Shaping a minibinder to the Death on curing protein from Polynucleobacter

This site poses the problem of covering greasy side chains while accommodating the polar groups among them. On the target's helices, Ile14, Val18, Leu83 and Leu86 lie alongside Asp10, Glu13, Ser17 and His82, and burying a polar group without a partner generally costs energy.

The target sequence: MHFHLLDESDLVEIHDSVIGSHELQGLAVDKSLSGVLARLQNRINYGLMNDVFQYAACAGIFIAKAHCFNDANKRTAAAVVHLILLTHNYSPNFDNNDLGKWIVLVVNDALDEGQFAEFLRQTC

The starting 67-residue minibinder: SAEEERKEREALEIIKAGVDEYKEEREKNGKVNPFKAIAKIMKPLKKMGGFTHPQLVKFYAIILRLI

The binder met the site mainly with its second and third helices. Every structure and change in binding described here was computed, not measured. Substitutions always refer to the binder, and each mutant was made from the baseline, the best design up to that point.

Pro34→Gln replaced a helix 2 proline that rested against the target's Asn96. As I read the prediction, it was a gain for binding. Gln34 made a backbone hydrogen bond to Asn96, although neighbouring Phe35 lost touch with the target's Asp95 and Asn96. Proline has no amide hydrogen to donate, so freeing that group may have helped. This became the baseline.

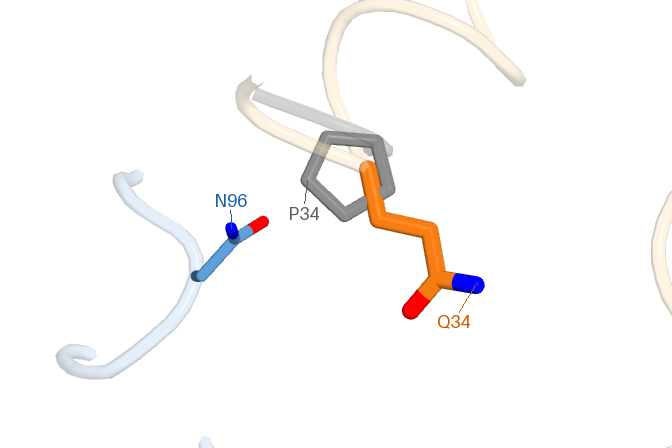
Pro34→Gln beside target Asn96, with the old side chain gray, the new one orange and target residues blue. Each close-up shows one of several predicted models, with close polar atoms joined by dashes; the discussion ignores those that don't recur across predictions.

Val57→Ala shortened a helix 3 side chain lying against the target's Asp10 and Leu83. Predicted affinity weakened. Alanine scarcely reached either residue, and the binder's Tyr60 and Leu64 lost contact with target Ile14. A methyl group probably left this space underfilled.

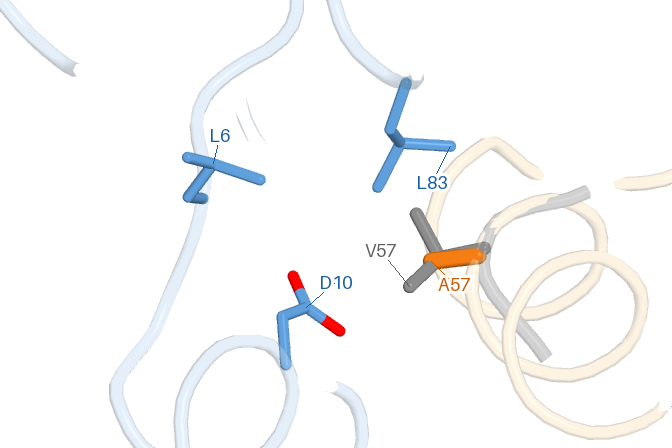
Val57→Ala with target Leu6, Asp10 and Leu83.

Gln34→Trp/Tyr60→Met altered the residue bonded to target Asn96 and a helix 3 tyrosine. The tyrosine contacted the target's Ile14, Ala79, His82, Leu83 and Leu86, hydrogen-bonding to His82 and the Ala79 backbone. The mutant was predicted to grip far less firmly than the baseline. No reliable bound arrangement emerged, and this pair alone could not apportion the blame.

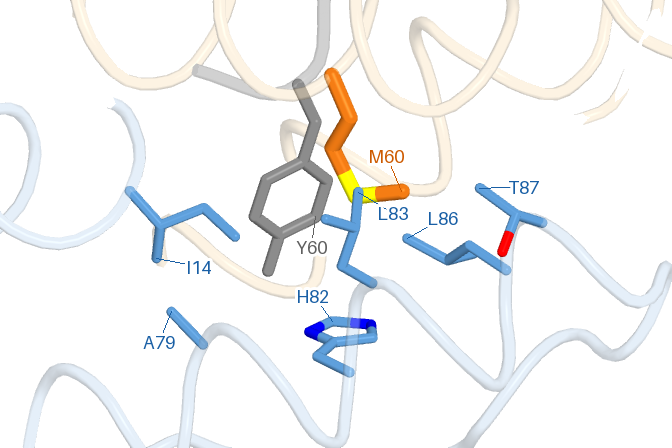
Tyr60→Met with target Ile14, Ala79, His82, Leu83, Leu86 and Thr87.

Tyr60→Phe removed only the hydroxyl that bonded to target Ala79 and His82. Against the baseline, it ranked lower for predicted binding. The ring stayed against the target's Ala79, His82, Leu83 and Leu86, but lost both hydrogen bonds and the Ile14 contact. I infer that the hydroxyl satisfied polar groups within an otherwise greasy pocket.

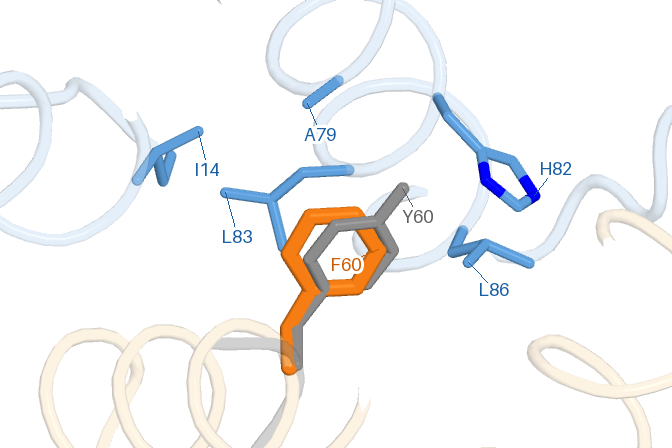
Tyr60→Phe with target Ile14, Ala79, His82, Leu83 and Leu86.

Phe35→Ile/Lys36→Leu changed two helix 2 residues: a ring touching the target's Ala78, His82, Phe94 and Leu99, and a lysine hydrogen-bonded to its Asn93. The computed advantage went to the baseline. Ile35 kept His82 and Phe94 but traded Ala78 and Leu99 for Asp95 and Asn96, while Leu36 only grazed Pro92 and Asn93. Either the poorer hydrophobic fit or the missing bond could have been responsible.

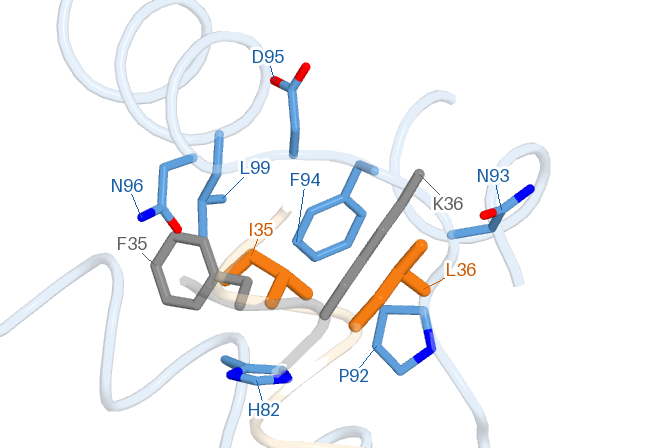
Phe35→Ile/Lys36→Leu with target His82, Asn93, Phe94 and Leu99 among the residues drawn.

Ile38→Leu/Arg65→Tyr replaced a helix 2 contact with target His82 and a helix 3 arginine that lay against target Asp16 and Ser17, hydrogen-bonding to the serine. Together they greatly weakened modelled binding. The complex could not be placed with confidence, leaving no contacts to explain why.

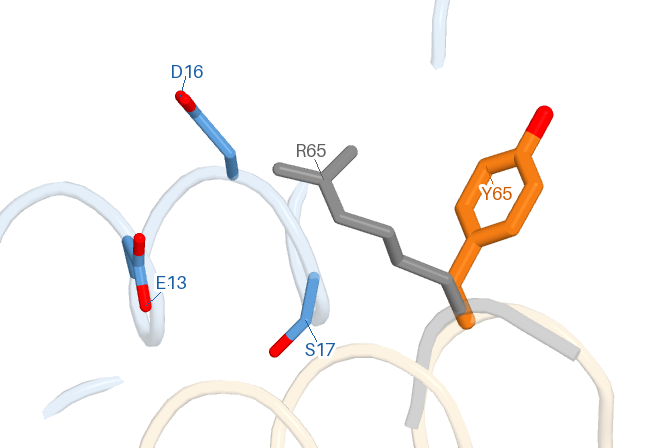
Arg65→Tyr with target Glu13, Asp16 and Ser17.

Asn33→Arg/Val57→Tyr changed a loop asparagine bonded to the backbone of target Phe94, along with the valine against target Asp10 and Leu83. I read this as a predicted loss. Arg33 lay against the target's Asp95 without the old bond. Tyr57 added contacts with its Leu6 and Thr87 and bonded to its His4 backbone, but binder Tyr60 and Arg65 each gave up an interaction. The larger ring may have disturbed the helix's seating, though the loop change could equally have mattered.

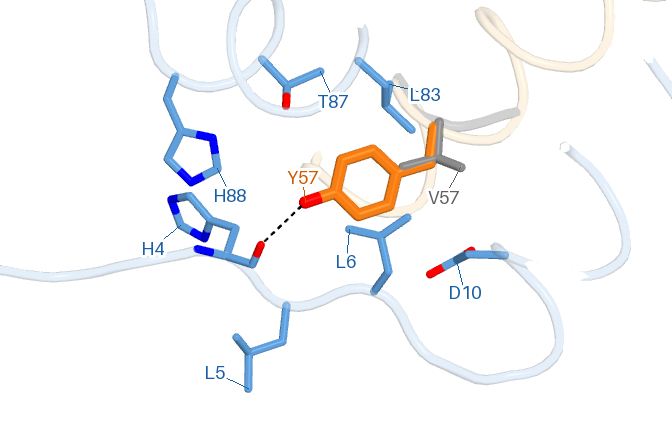
Asn33→Arg/Val57→Tyr, showing position 57 with target His4, Leu6, Asp10, Leu83 and Thr87.

Lys58→Arg/Arg65→Lys exchanged basic residues on helix 3, the first just brushing target Glu13 and the second meeting target Asp16 and Ser17. Predicted affinity improved, and both were carried forward. Arg58 still hardly reached Glu13, and Lys65 kept only a contact with Ser17, without the hydrogen bond. The contacts did not explain the gain.

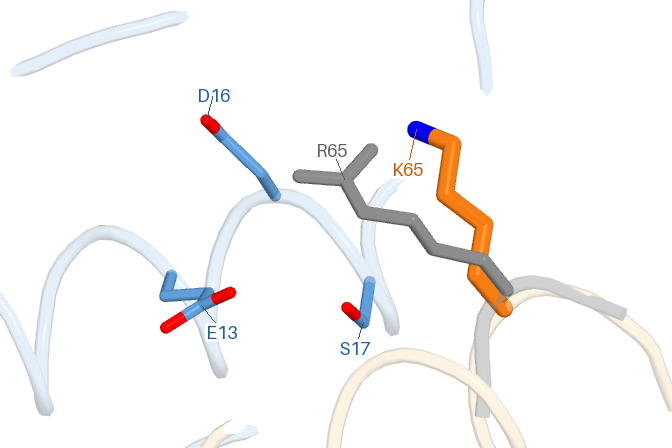
Arg65→Lys with target Glu13, Asp16 and Ser17.

Asn33→Leu/Tyr60→His replaced the asparagine bonded to target Phe94 and the tyrosine bonded to target Ala79 and His82. This binder was expected to hold the target far less firmly. Leu33 merely touched the target's Asp95. His60 kept the His82 bond and the Leu83 contact but lost Ile14, Leu86 and the Ala79 bond. A smaller, more polar ring probably filled the pocket poorly, although its effect was not isolated.

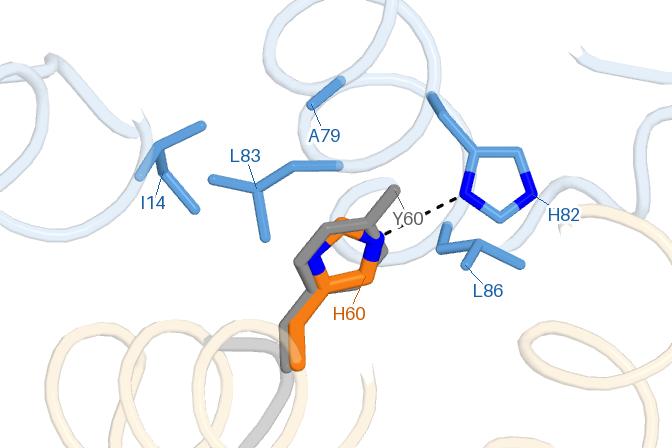
Tyr60→His with target Ile14, Ala79, His82, Leu83 and Leu86.

Leu56→Ala/Arg58→Lys changed helix 3 residues that only skimmed target Thr87 and Glu13, respectively. The mutant ranked below the baseline for computed binding. Both contacts stayed marginal, so they offered no explanation. Leucine may have supported the binder's own packing, or arginine may have been preferable at 58.

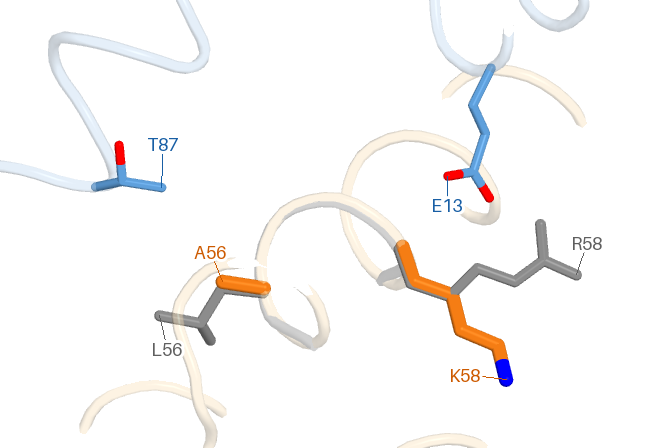
Leu56→Ala/Arg58→Lys with target Glu13 and Thr87.

Lys16→Glu/Lys46→Met changed a helix 1 lysine with no steady target contact and a helix 2 lysine bonded to the backbone of target Leu86. The predicted advantage went to the mutant, which became the baseline. Met46 settled against the target's Leu86 and Thr87, and binder Ala39 also gained contact with Leu86. Hydrophobic cover for that leucine plausibly outweighed an exposed hydrogen bond. Glu16 stayed off the interface, but the change in charge may also have contributed.

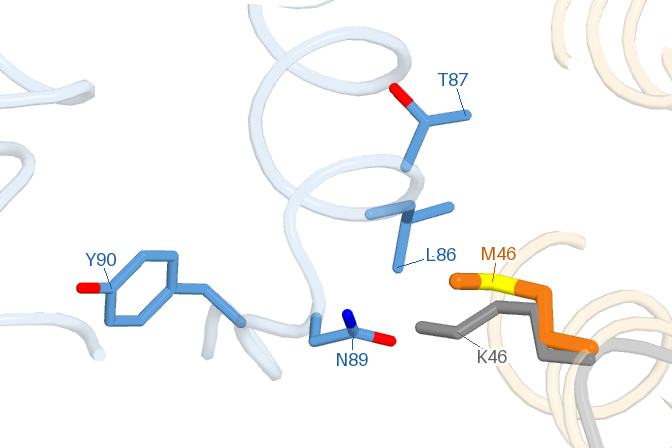
Lys46→Met with target Leu86, Thr87, Asn89 and Tyr90.

Phe35→Gln/Val57→Leu altered the ring against the target's His82, Phe94 and Leu99 and the valine against its Asp10 and Leu83. Modelled binding weakened sharply. Gln35 lost Leu99. Leu57 reached further, to the target's Glu13 and Ile14, while binder Lys65 came away from target Ser17. A polar amide in a hydrophobic patch, crowding at 57, or both could account for this.

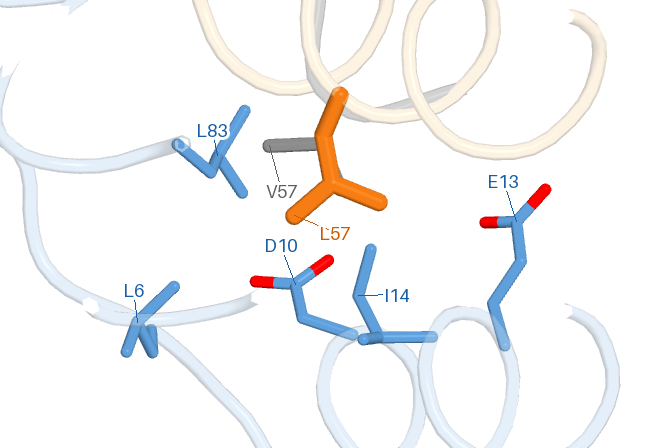
Val57→Leu with target Leu6, Asp10, Glu13, Ile14 and Leu83.

Glu27→Ala trimmed a helix 1 residue that had no lasting contact with the target. To my eye, the prediction was a non-event. Alanine made no contact either, as might be expected away from the interface, and the baseline was kept.

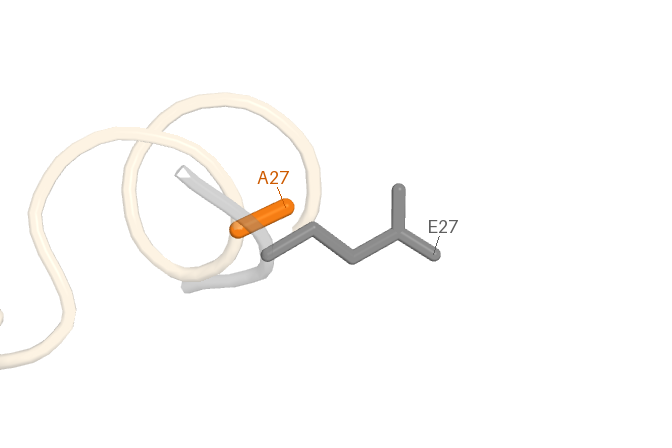
Glu27→Ala, with no target residue near enough to draw.

Ala39→His/Ala61→Tyr enlarged two alanines, one against target Leu86 and the other against target Glu13, with a backbone bond to target Ser17. Predicted affinity fell. His39 added the target's Ser91 and Tyr61 its Ile14, but binder Met46 lost Leu86 and Thr87, and Tyr60 lost Ile14. The added bulk seemed to displace existing contacts.

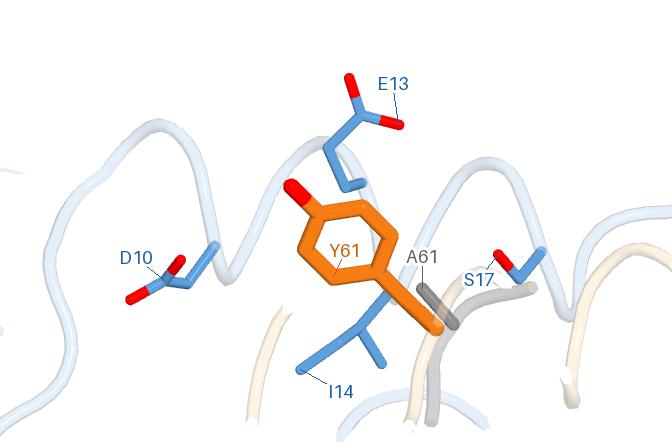
Ala61→Tyr with target Asp10, Glu13, Ile14 and Ser17.

Leu45→Val shortened a helix 2 residue with no persistent target contact. The resulting binder was predicted to grip much less firmly. Val45 also stayed clear of the target, but binder Ala39 lost target Leu86, while Asn33 and Gln34 gained contacts with target Asp95 and Asn96. Valine is smaller and less favourable in helices, so I suspect it changed how helix 2 was supported.

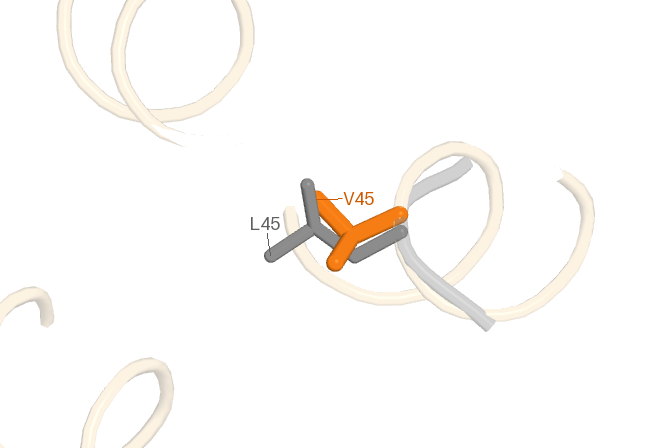
Leu45→Val, with no target residue near enough to draw.

Tyr60→Met, now on its own, removed the ring and hydroxyl that engaged the target's Ile14, Ala79, His82, Leu83 and Leu86. It ranked far below the baseline for predicted binding, and no dependable complex was obtained. This substitution could therefore have sufficed to spoil the earlier mutant containing Trp34. A flexible thioether presumably replaced neither the ring's shape nor the hydrogen bonds.

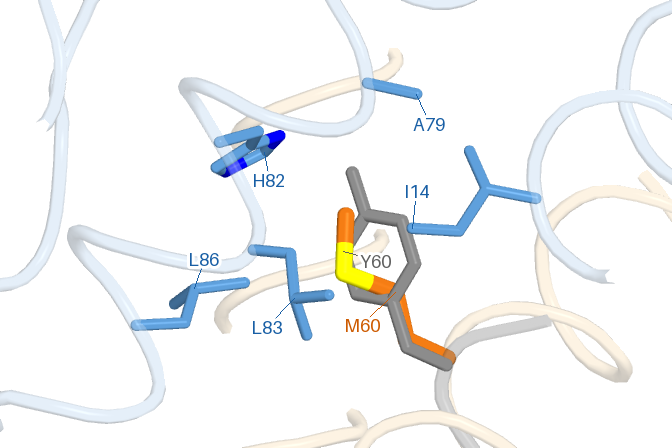
Tyr60→Met with target Ile14, Ala79, His82, Leu83 and Leu86.

The best design overall carried Lys16→Glu/Pro34→Gln/Lys46→Met/Lys58→Arg/Arg65→Lys. Its predicted binding was far better than that of the start, and its interface was modelled with confidence.

The final sequence: SAEEERKEREALEIIEAGVDEYKEEREKNGKVNQFKAIAKIMKPLMKMGGFTHPQLVRFYAIILKLI

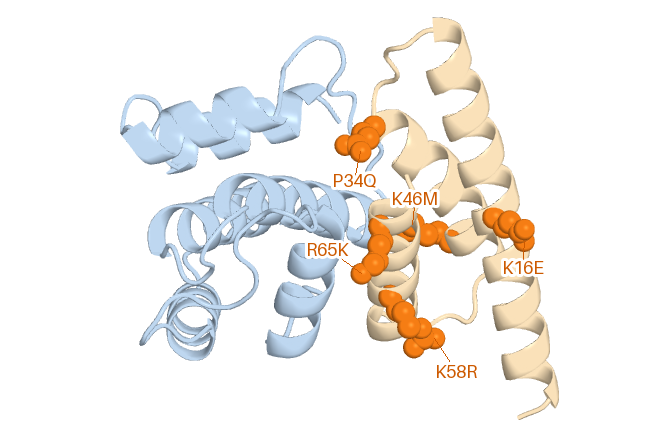
The final complex, with the target pale blue, the binder pale orange and side chains differing from the start as orange spheres.

For this target, the predictions favor a tyrosine at binder position 60, with its ring among the target's Ile14, Leu83 and Leu86 and its hydroxyl serving His82 and the Ala79 backbone. They also favor Phe35 against target His82, Phe94 and Leu99, and Ala39, Met42 and Met46 covering target Leu86. Along helix 3, they favor a medium-sized Val57 over target Asp10 and Leu83, a small Ala61 beside Glu13 and Ser17, and Leu64 against Ser17 and Val18. Glutamine was preferred to proline at 34, as was the Arg58/Lys65 pair to its reverse, though the preferences at 35, 39, 46, 58, 61 and 65 rest on paired substitutions. The predictions argue against replacing Tyr60, shrinking Val57, adding bulk merely to collect contacts, or assuming that a residue such as Leu45 is dispensable because it does not touch the target.